# Nanobody mutations against a YjgF-like protein

Target, a YjgF-like protein from Dikarya: MYVDCHPCSTRECDEALTKHQTSHRPPAYPSSHPPPTPTHPSLPPRLTTTNPPQSQAIIAGPQIFVSGQIPADNSGALIEGSIADKTKQCCENIVGILTEAGVGIDKVIKCNVFLDDMANFAEMNAVYETYFAHKPARSCVAVKQLPKGVPVEIECIAYTGEWSGARL

Starting nanobody, numbered sequentially along the chain: ELQLVESGGGLVQAGGSLTVSCAASGDVSKIVRMGWSRQAPGKERELVAEINRRGDTNYADTVKGRFTISRDNAKNTLYLQMNSLKPEDTAMYYCAARAKEGIYVDMHWGQGTQVTVSG

Co-folded model of the target and the binder:
Amino acid sequence: MYVDCHPCSTRECDEALTKHQTSHRPPAYPSSHPPPTPTHPSLPPRLTTTNPPQSQAIIAGPQIFVSGQIPADNSGALIEGSIADKTKQCCENIVGILTEAGVGIDKVIKCNVFLDDMANFAEMNAVYETYFAHKPARSCVAVKQLPKGVPVEIECIAYTGEWSGARL
Amino acid sequence: ELQLVESGGGLVQAGGSLTVSCAASGDVSKIVRMGWSRQAPGKERELVAEINRRGDTNYADTVKGRFTISRDNAKNTLYLQMNSLKPEDTAMYYCAARAKEGIYVDMHWGQGTQVTVSG
């Protein structure tokens, strides 16, 4: 059964997922780690300053849960510009958070994309695809309102462990 | 290109101490996290310790309280101070660095240094 991960061509789970196995030399490289104690990586500098109620990310074992990123720069100011510019800022914030955790964007396995209007989907998706070329599982929905009235917010989950590589 | 060279391995008696070092050269500004892993004969490689750019550390349970990871940023050198060594600590110890490449993070490895704990 092919699970529809939405609108892009599906990277086969086996190839995308197995990139992070030590595919050529597994016995010579570390292949496993004890689960890390959950931590609160520091926020990429000042994404929001309005009394955030939660961490920017939580690490639990091989899982990294990244809080929804709005299009705010390092000072916490909302950027001006197109939907494409704002999507890029959300994605760059995610990259910054994951880089501090020691992983690249290719470790993302799930994204949720929230839009204020599905008319923005194509413009958002064009930028999104340049960051998520490995095609993680995704939900994209339009919502009534987002924090600070932003038109886009993106959250994700990354996984640093080995995947089974099974395609559904 | 990023290069990692380990040194300081050797033979030590149980209960003893040893420090291993890893000198990083080349594209060192790209490094976001460094660490030590080890592989004993017939066993899988395991993470021992790691440290990020801010100095936050993480240790395997089997070495907590006995091993200390640290780095000297001026020399781009990573250290693992190993105290209260046990025969089960005998392994090849590998330095690893995670380096940012655009939106990705690549793993780089040294050649390893042998630590043998007798007794």

All structures and outcomes here are computational predictions, not laboratory measurements.

## Round 1: R53K/N58D/V105L

R53K/N58D/V105L is predicted to be severely damaging relative to the starting nanobody, our first baseline. Binder R53 and N58, in CDR2, have no stable contacts, while V105 in CDR3 rests against target loop residues G102, V103 and G104. The variant cannot be placed reliably. V105L is the natural suspect, but this round cannot separate the three mutations.

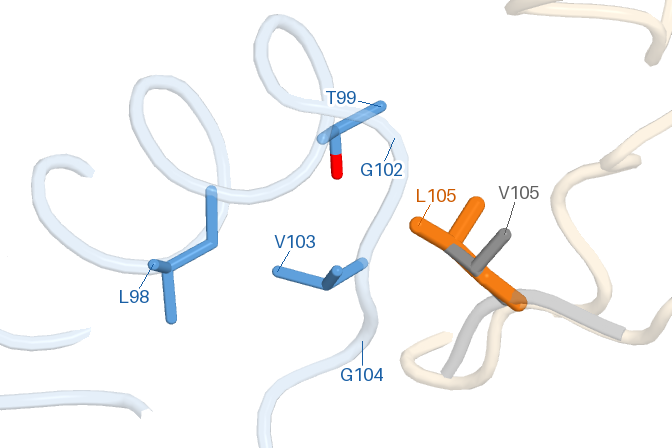
V105L overlaid on the baseline pose near target G102, V103 and G104, with the old side chain gray, the new one orange and target residues blue. The close-ups each come from a single predicted structure, whose polar contacts are dashed; only those that persist from model to model count as bonds in the text.

## Round 2: V32N/R98L/V105L

With V32N/R98L/V105L, predicted affinity is much lower. In the baseline, binder V32 in CDR1 touches target T99, and binder R98 and V105 both meet target G102. Three contacting residues change at once and no dependable pose emerges, so the cause is unresolved.

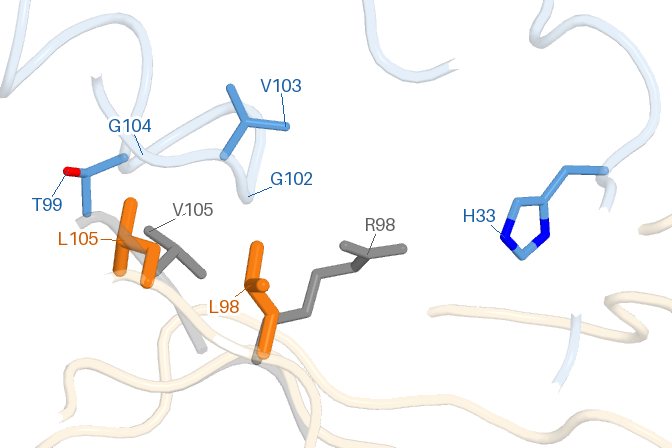
V105L and R98L overlaid on the baseline pose near target T99, G102, V103 and G104.

## Round 3: Y104N

Y104N is predicted to be tolerated, without a gain, so the baseline stands. The CDR3 tyrosine lies against target I105 and D106. Asparagine still touches D106 and hydrogen-bonds to the backbone of both, which may compensate for the lost ring.

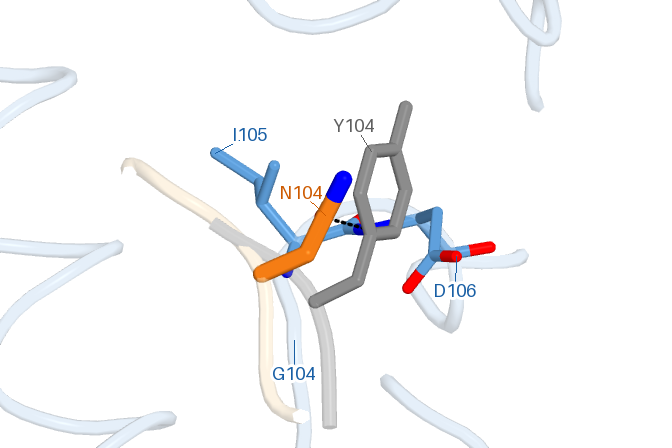
Y104N beside target G104, I105 and D106.

## Round 4: V105L

Alone, V105L is predicted to be severely damaging. The model no longer finds a convincing binding position. Valine sits against a glycine-rich stretch of the target, where the surface is largely backbone, and the longer leucine probably does not fit. This mutation could suffice to explain rounds 1 and 2.

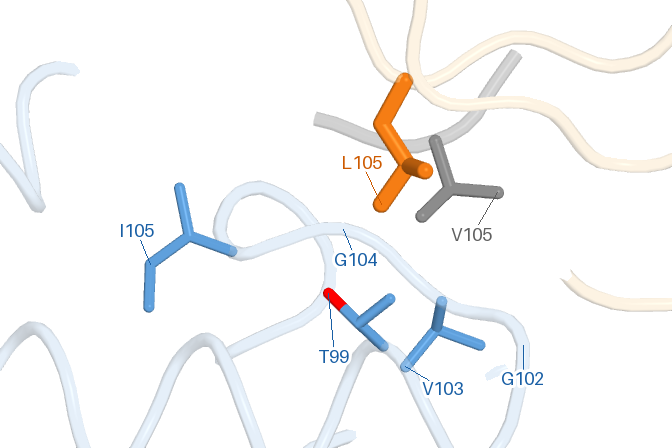
V105L overlaid on the baseline pose beside target T99 and G102 through I105.

## Round 5: R33K/R98K

Predicted affinity is higher with R33K/R98K, which becomes the baseline. In CDR1, K33 keeps the hydrogen bond to the target's A101 backbone but loses the one to E100. In CDR3, K98 retains target G102 and adds W163. As the pose shifts, binder E50 also touches and hydrogen-bonds to W163. The slimmer lysines may make room for this tryptophan, though neither can be credited alone.

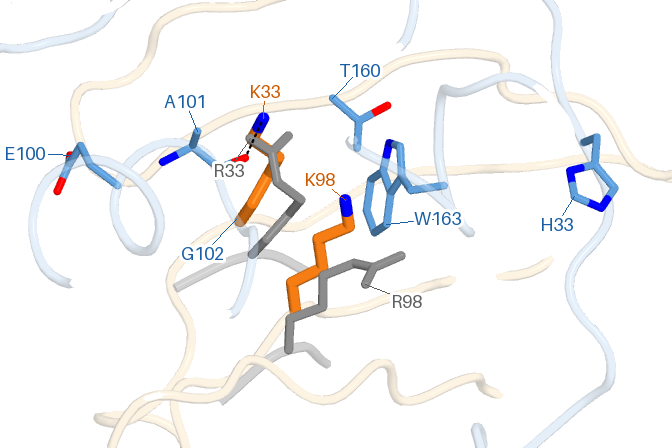
R33K and R98K with target E100, A101, G102 and W163.

## Round 6: M107D

M107D is predicted to be advantageous and is carried forward. Methionine at this CDR3 position touches target W163. Aspartate preserves that contact and hydrogen-bonds to both the backbone and side chain of target S164. These bonds plausibly outweigh the loss of packing between binder E50 and target W163.

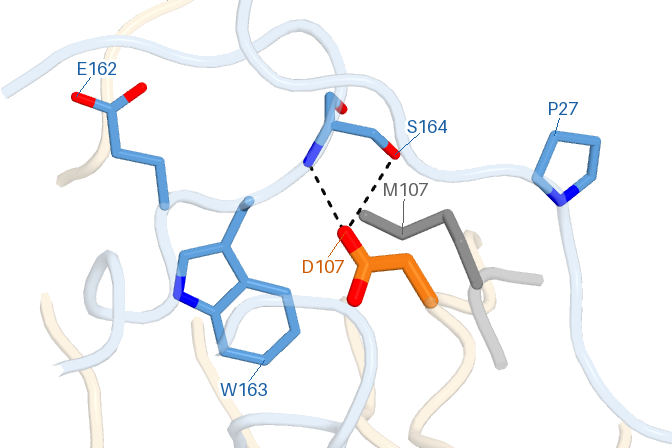
M107D beside target E162, W163 and S164.

## Round 7: M34W/G35F/R53N

Predicted affinity is far lower for M34W/G35F/R53N. Binder M34 and G35 only graze target W163, and R53 forms a salt bridge with target E100 in this baseline. None of their replacements holds a contact, and binder K33, E50 and A96 lose interactions with W163. The bulky rings may distort the surface that receives it, and the missing salt bridge may add to the cost.

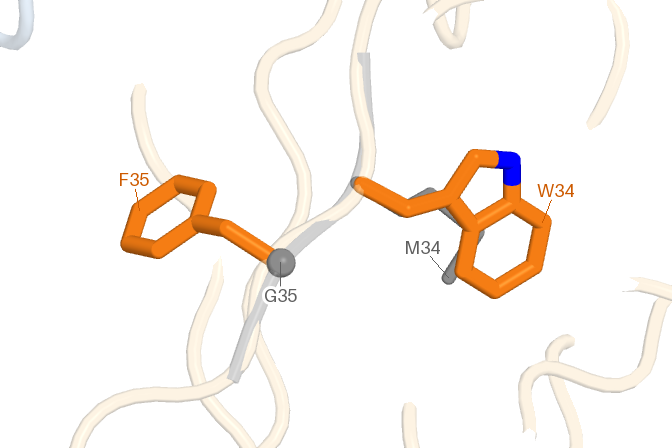
M34W and G35F, with the old binder overlaid on the new pose and no target residue near enough to draw.

## Round 8: Y104S

Y104S is predicted to be damaging. Serine hydrogen-bonds to target D106 but gives up tyrosine's packing against I105 and D106. Asparagine, tolerated on an earlier baseline, keeps some packing and reaches the target backbone, so serine may simply be too short.

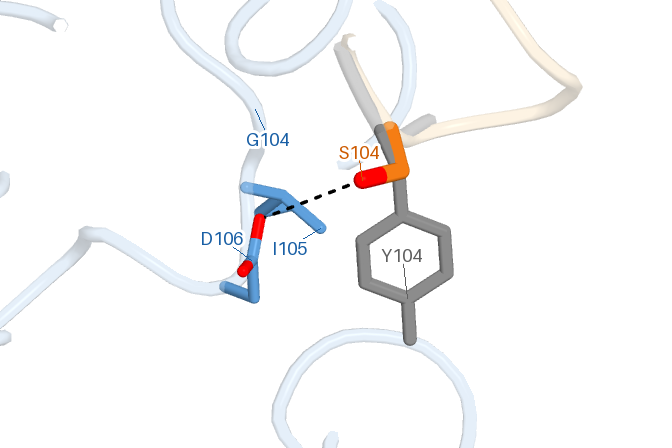
Y104S near target G104, I105 and D106, with the old binder overlaid on the new pose.

## Round 9: N52V/I103W/D107V

N52V/I103W/D107V gives much lower predicted affinity. Binder N52 has no regular partner, but I103 nestles among target V95, I105 and Y131, and D107 bonds to target S164. Tryptophan may crowd the hydrophobic patch, and valine cannot supply aspartate's side-chain hydrogen bonds. Without a trustworthy pose, both explanations remain tentative.

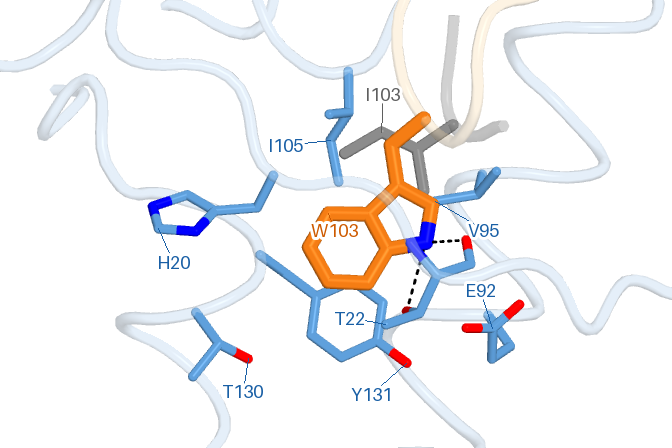
I103W among target V95, I105, T130 and Y131.

## Round 10: E101R

E101R leaves predicted affinity essentially unchanged and is not kept. Neither side chain at this CDR3 position engages the target consistently, which probably explains why even a charge reversal matters little.

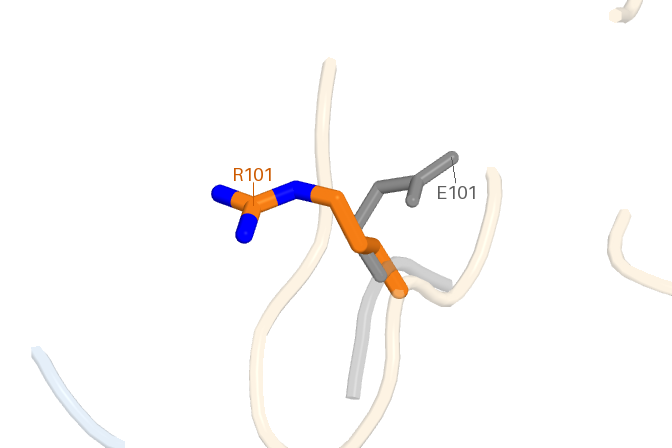
E101R, with no target residue close enough to show.

## Round 11: A96P/D107T

A96P/D107T is predicted to be highly damaging. Both original CDR3 residues touch target W163, and D107 also bonds to target S164. The variant adopts a different pose in which neither position holds a contact. Proline may disturb the backbone at the base of CDR3, while threonine may not reach aspartate's partners.

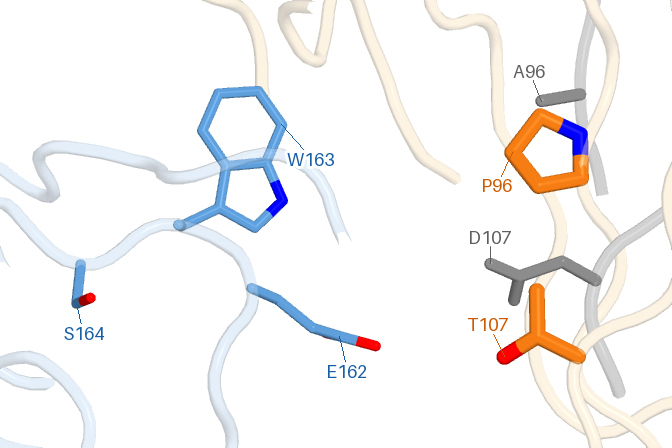
A96P and D107T with target E162, W163 and S164.

## Round 12: K98L

Predicted affinity is far lower after K98L. Lysine lies against target G102 and W163, whereas the leucine variant has no reliable placement. Since arginine also supports a pose, this site appears to suit a long, flexible, positive side chain over a branched hydrophobic one.

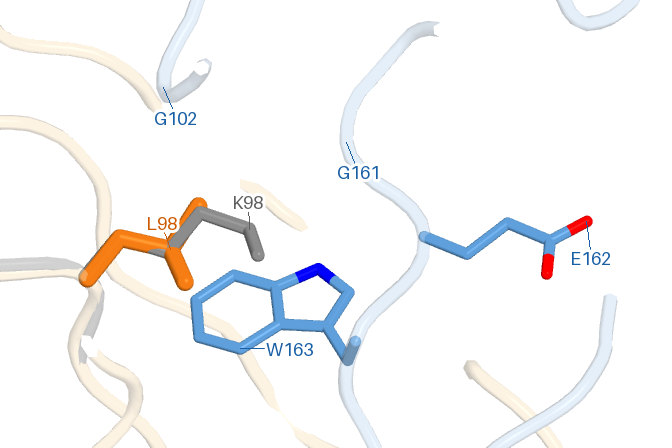
K98L overlaid on the baseline pose near target G102, G161, E162 and W163.

## Round 13: D107E

D107E is predicted to be tolerated, and the baseline keeps aspartate. Glutamate reproduces the contacts with target W163 and S164, suggesting that the carboxylate matters more than its exact reach. A new hydrogen bond from binder K98 to the target's G161 backbone brings no clear benefit.

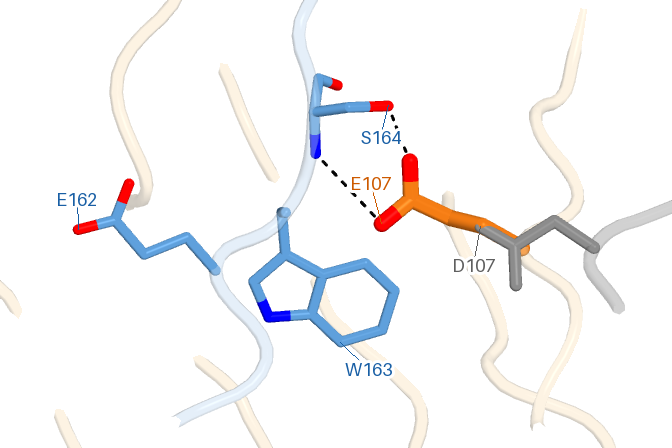
D107E next to target E162, W163 and S164.

## Round 14: R54Y/K98L/Y104N

R54Y/K98L/Y104N is predicted to be strongly damaging. Binder Y54 touches target P44 and hydrogen-bonds to E100, and binder N104 repeats its backbone bonds from round 3. However, L98 loses target G102, and binder D107 slips off target W163. Given round 12, K98L is the likeliest cause, and the new contacts do not make up for it.

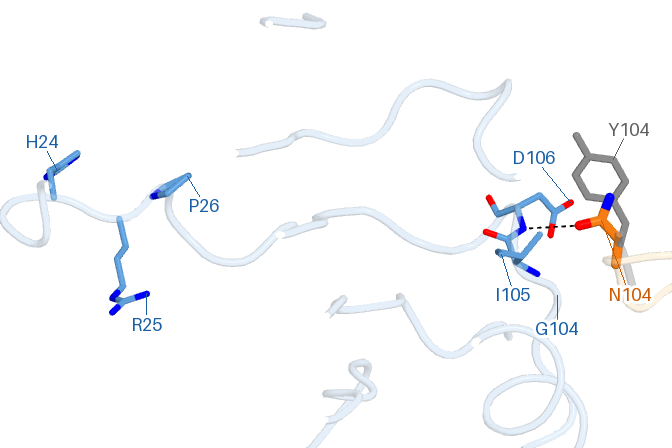
Y104N with target residues including G104, I105 and D106.

## Round 15: K33V/R53Y/I103L

For K33V/R53Y/I103L, predicted affinity is lower. Binder V33 keeps target W163 but loses the bond to the A101 backbone. Binder Y53 trades a salt bridge with target E100 for packing and a hydrogen bond, and L103 keeps isoleucine's contacts. The lost polar interactions or a subtler change of fit could be responsible.

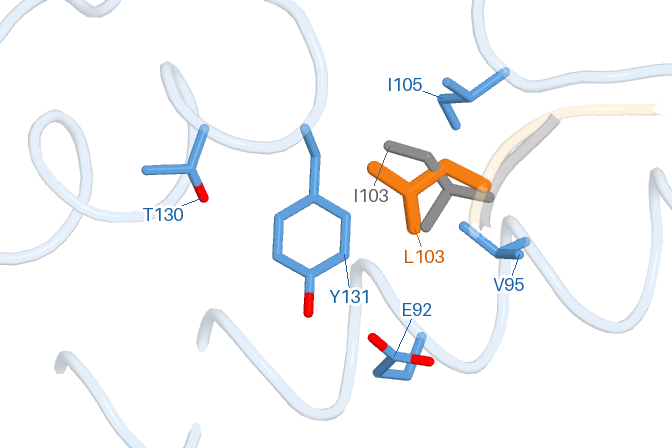
I103L near target V95, I105 and Y131, with the old binder overlaid on the new pose.

## Round 16: K33I/D56S/E101R

K33I/D56S/E101R is predicted to be advantageous, and all three mutations enter the baseline. Binder I33 gives up the bond to target A101 but packs against G102 as well as W163, while binder V32 leaves target T99. Positions 56 and 101 have no lasting contacts before or after. Hydrophobic packing by isoleucine, which reaches farther than valine, is a plausible explanation, although K33I is not tested alone.

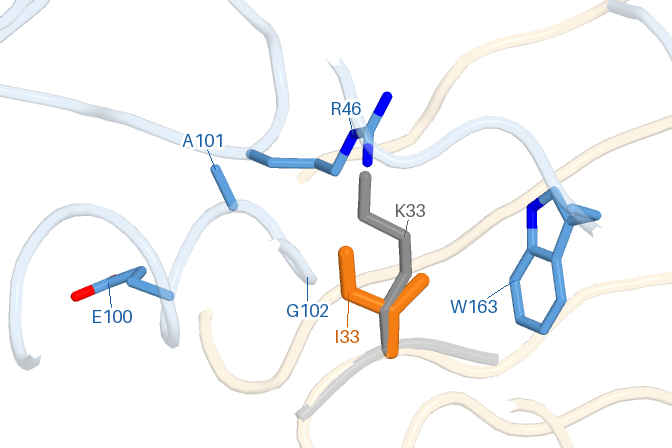
K33I with target R46, A101, G102 and W163.

## Round 17: I33D/N52W/I103Y

Predicted affinity is lower with I33D/N52W/I103Y. Binder D33 loses target G102 and puts a charge beside W163, which may be unfavorable. W52 touches target R46, as N52 does in this baseline, and Y103 preserves isoleucine's contacts. Binder R45 gains a backbone bond with target R167, and binder K100 a salt bridge with target E100, but these do not compensate.

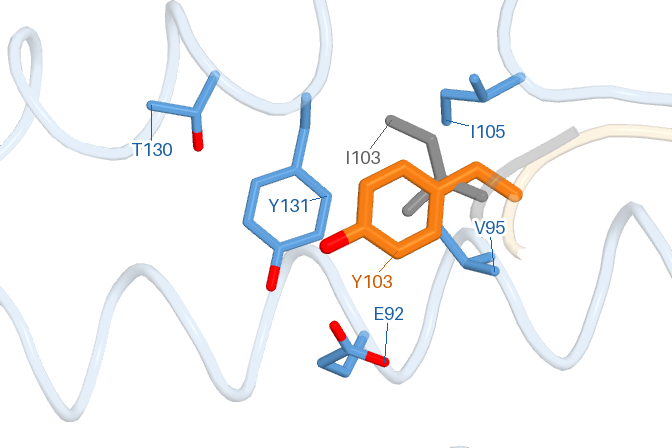
I103Y among target V95, I105, T130 and Y131.

## Round 18: S56N

S56N is predicted to be neutral, so serine stays. At this CDR2 position, serine has no stable contact and asparagine merely brushes target P41, consistent with a peripheral site. Binder K98 loses its packing against target G161 without evident cost.

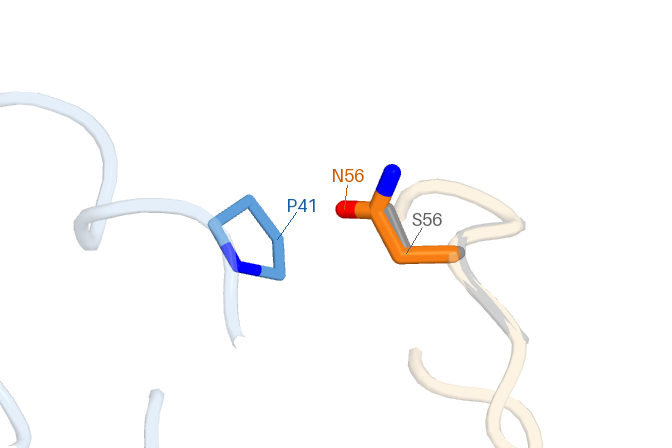
S56N near target P41, with the old binder overlaid on the new pose.

## The resulting design

The best design comes from round 16. It differs from the start by R33I/D56S/R98K/E101R/M107D, and its predicted affinity is much higher.

Final sequence: ELQLVESGGGLVQAGGSLTVSCAASGDVSKIVIMGWSRQAPGKERELVAEINRRGSTNYADTVKGRFTISRDNAKNTLYLQMNSLKPEDTAMYYCAAKAKRGIYVDDHWGQGTQVTVSG

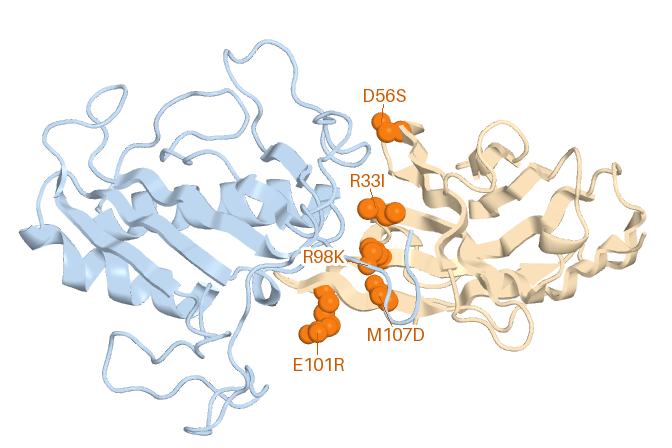
The whole final complex, with the target pale blue, the binder pale orange and side chains that differ from the start as orange spheres.

## What this target wants from a binder

The predictions favor a binder that surrounds target W163, here with I33, L47, A96, K98, D107 and W109, plus a hydrogen bond from E50. The best combination has hydrophobic isoleucine at 33, lysine at 98 reaching the target backbone at G161 and E162, and a carboxylate at 107 for target S164, where aspartate and glutamate both serve.

CDR3 also grips a second patch. Binder I103 covers target V95, I105 and Y131 and pairs with the I105 backbone, while compact V105 lies against target G102 through G104. Binder position 104 can use either tyrosine's packing or asparagine's hydrogen bonds. Salt bridges from binder E50 to target R46 and from binder R54 to target E100 add to the interface, whereas binder positions 56 and 101 accept the changes tried.

The predictions argue against leucine at 98 or 105 and serine at 104. Large rings at 34, 35 or 103, aspartate at 33, proline at 96, and valine or threonine at 107 also look unfavorable, though that evidence comes only from combined mutations.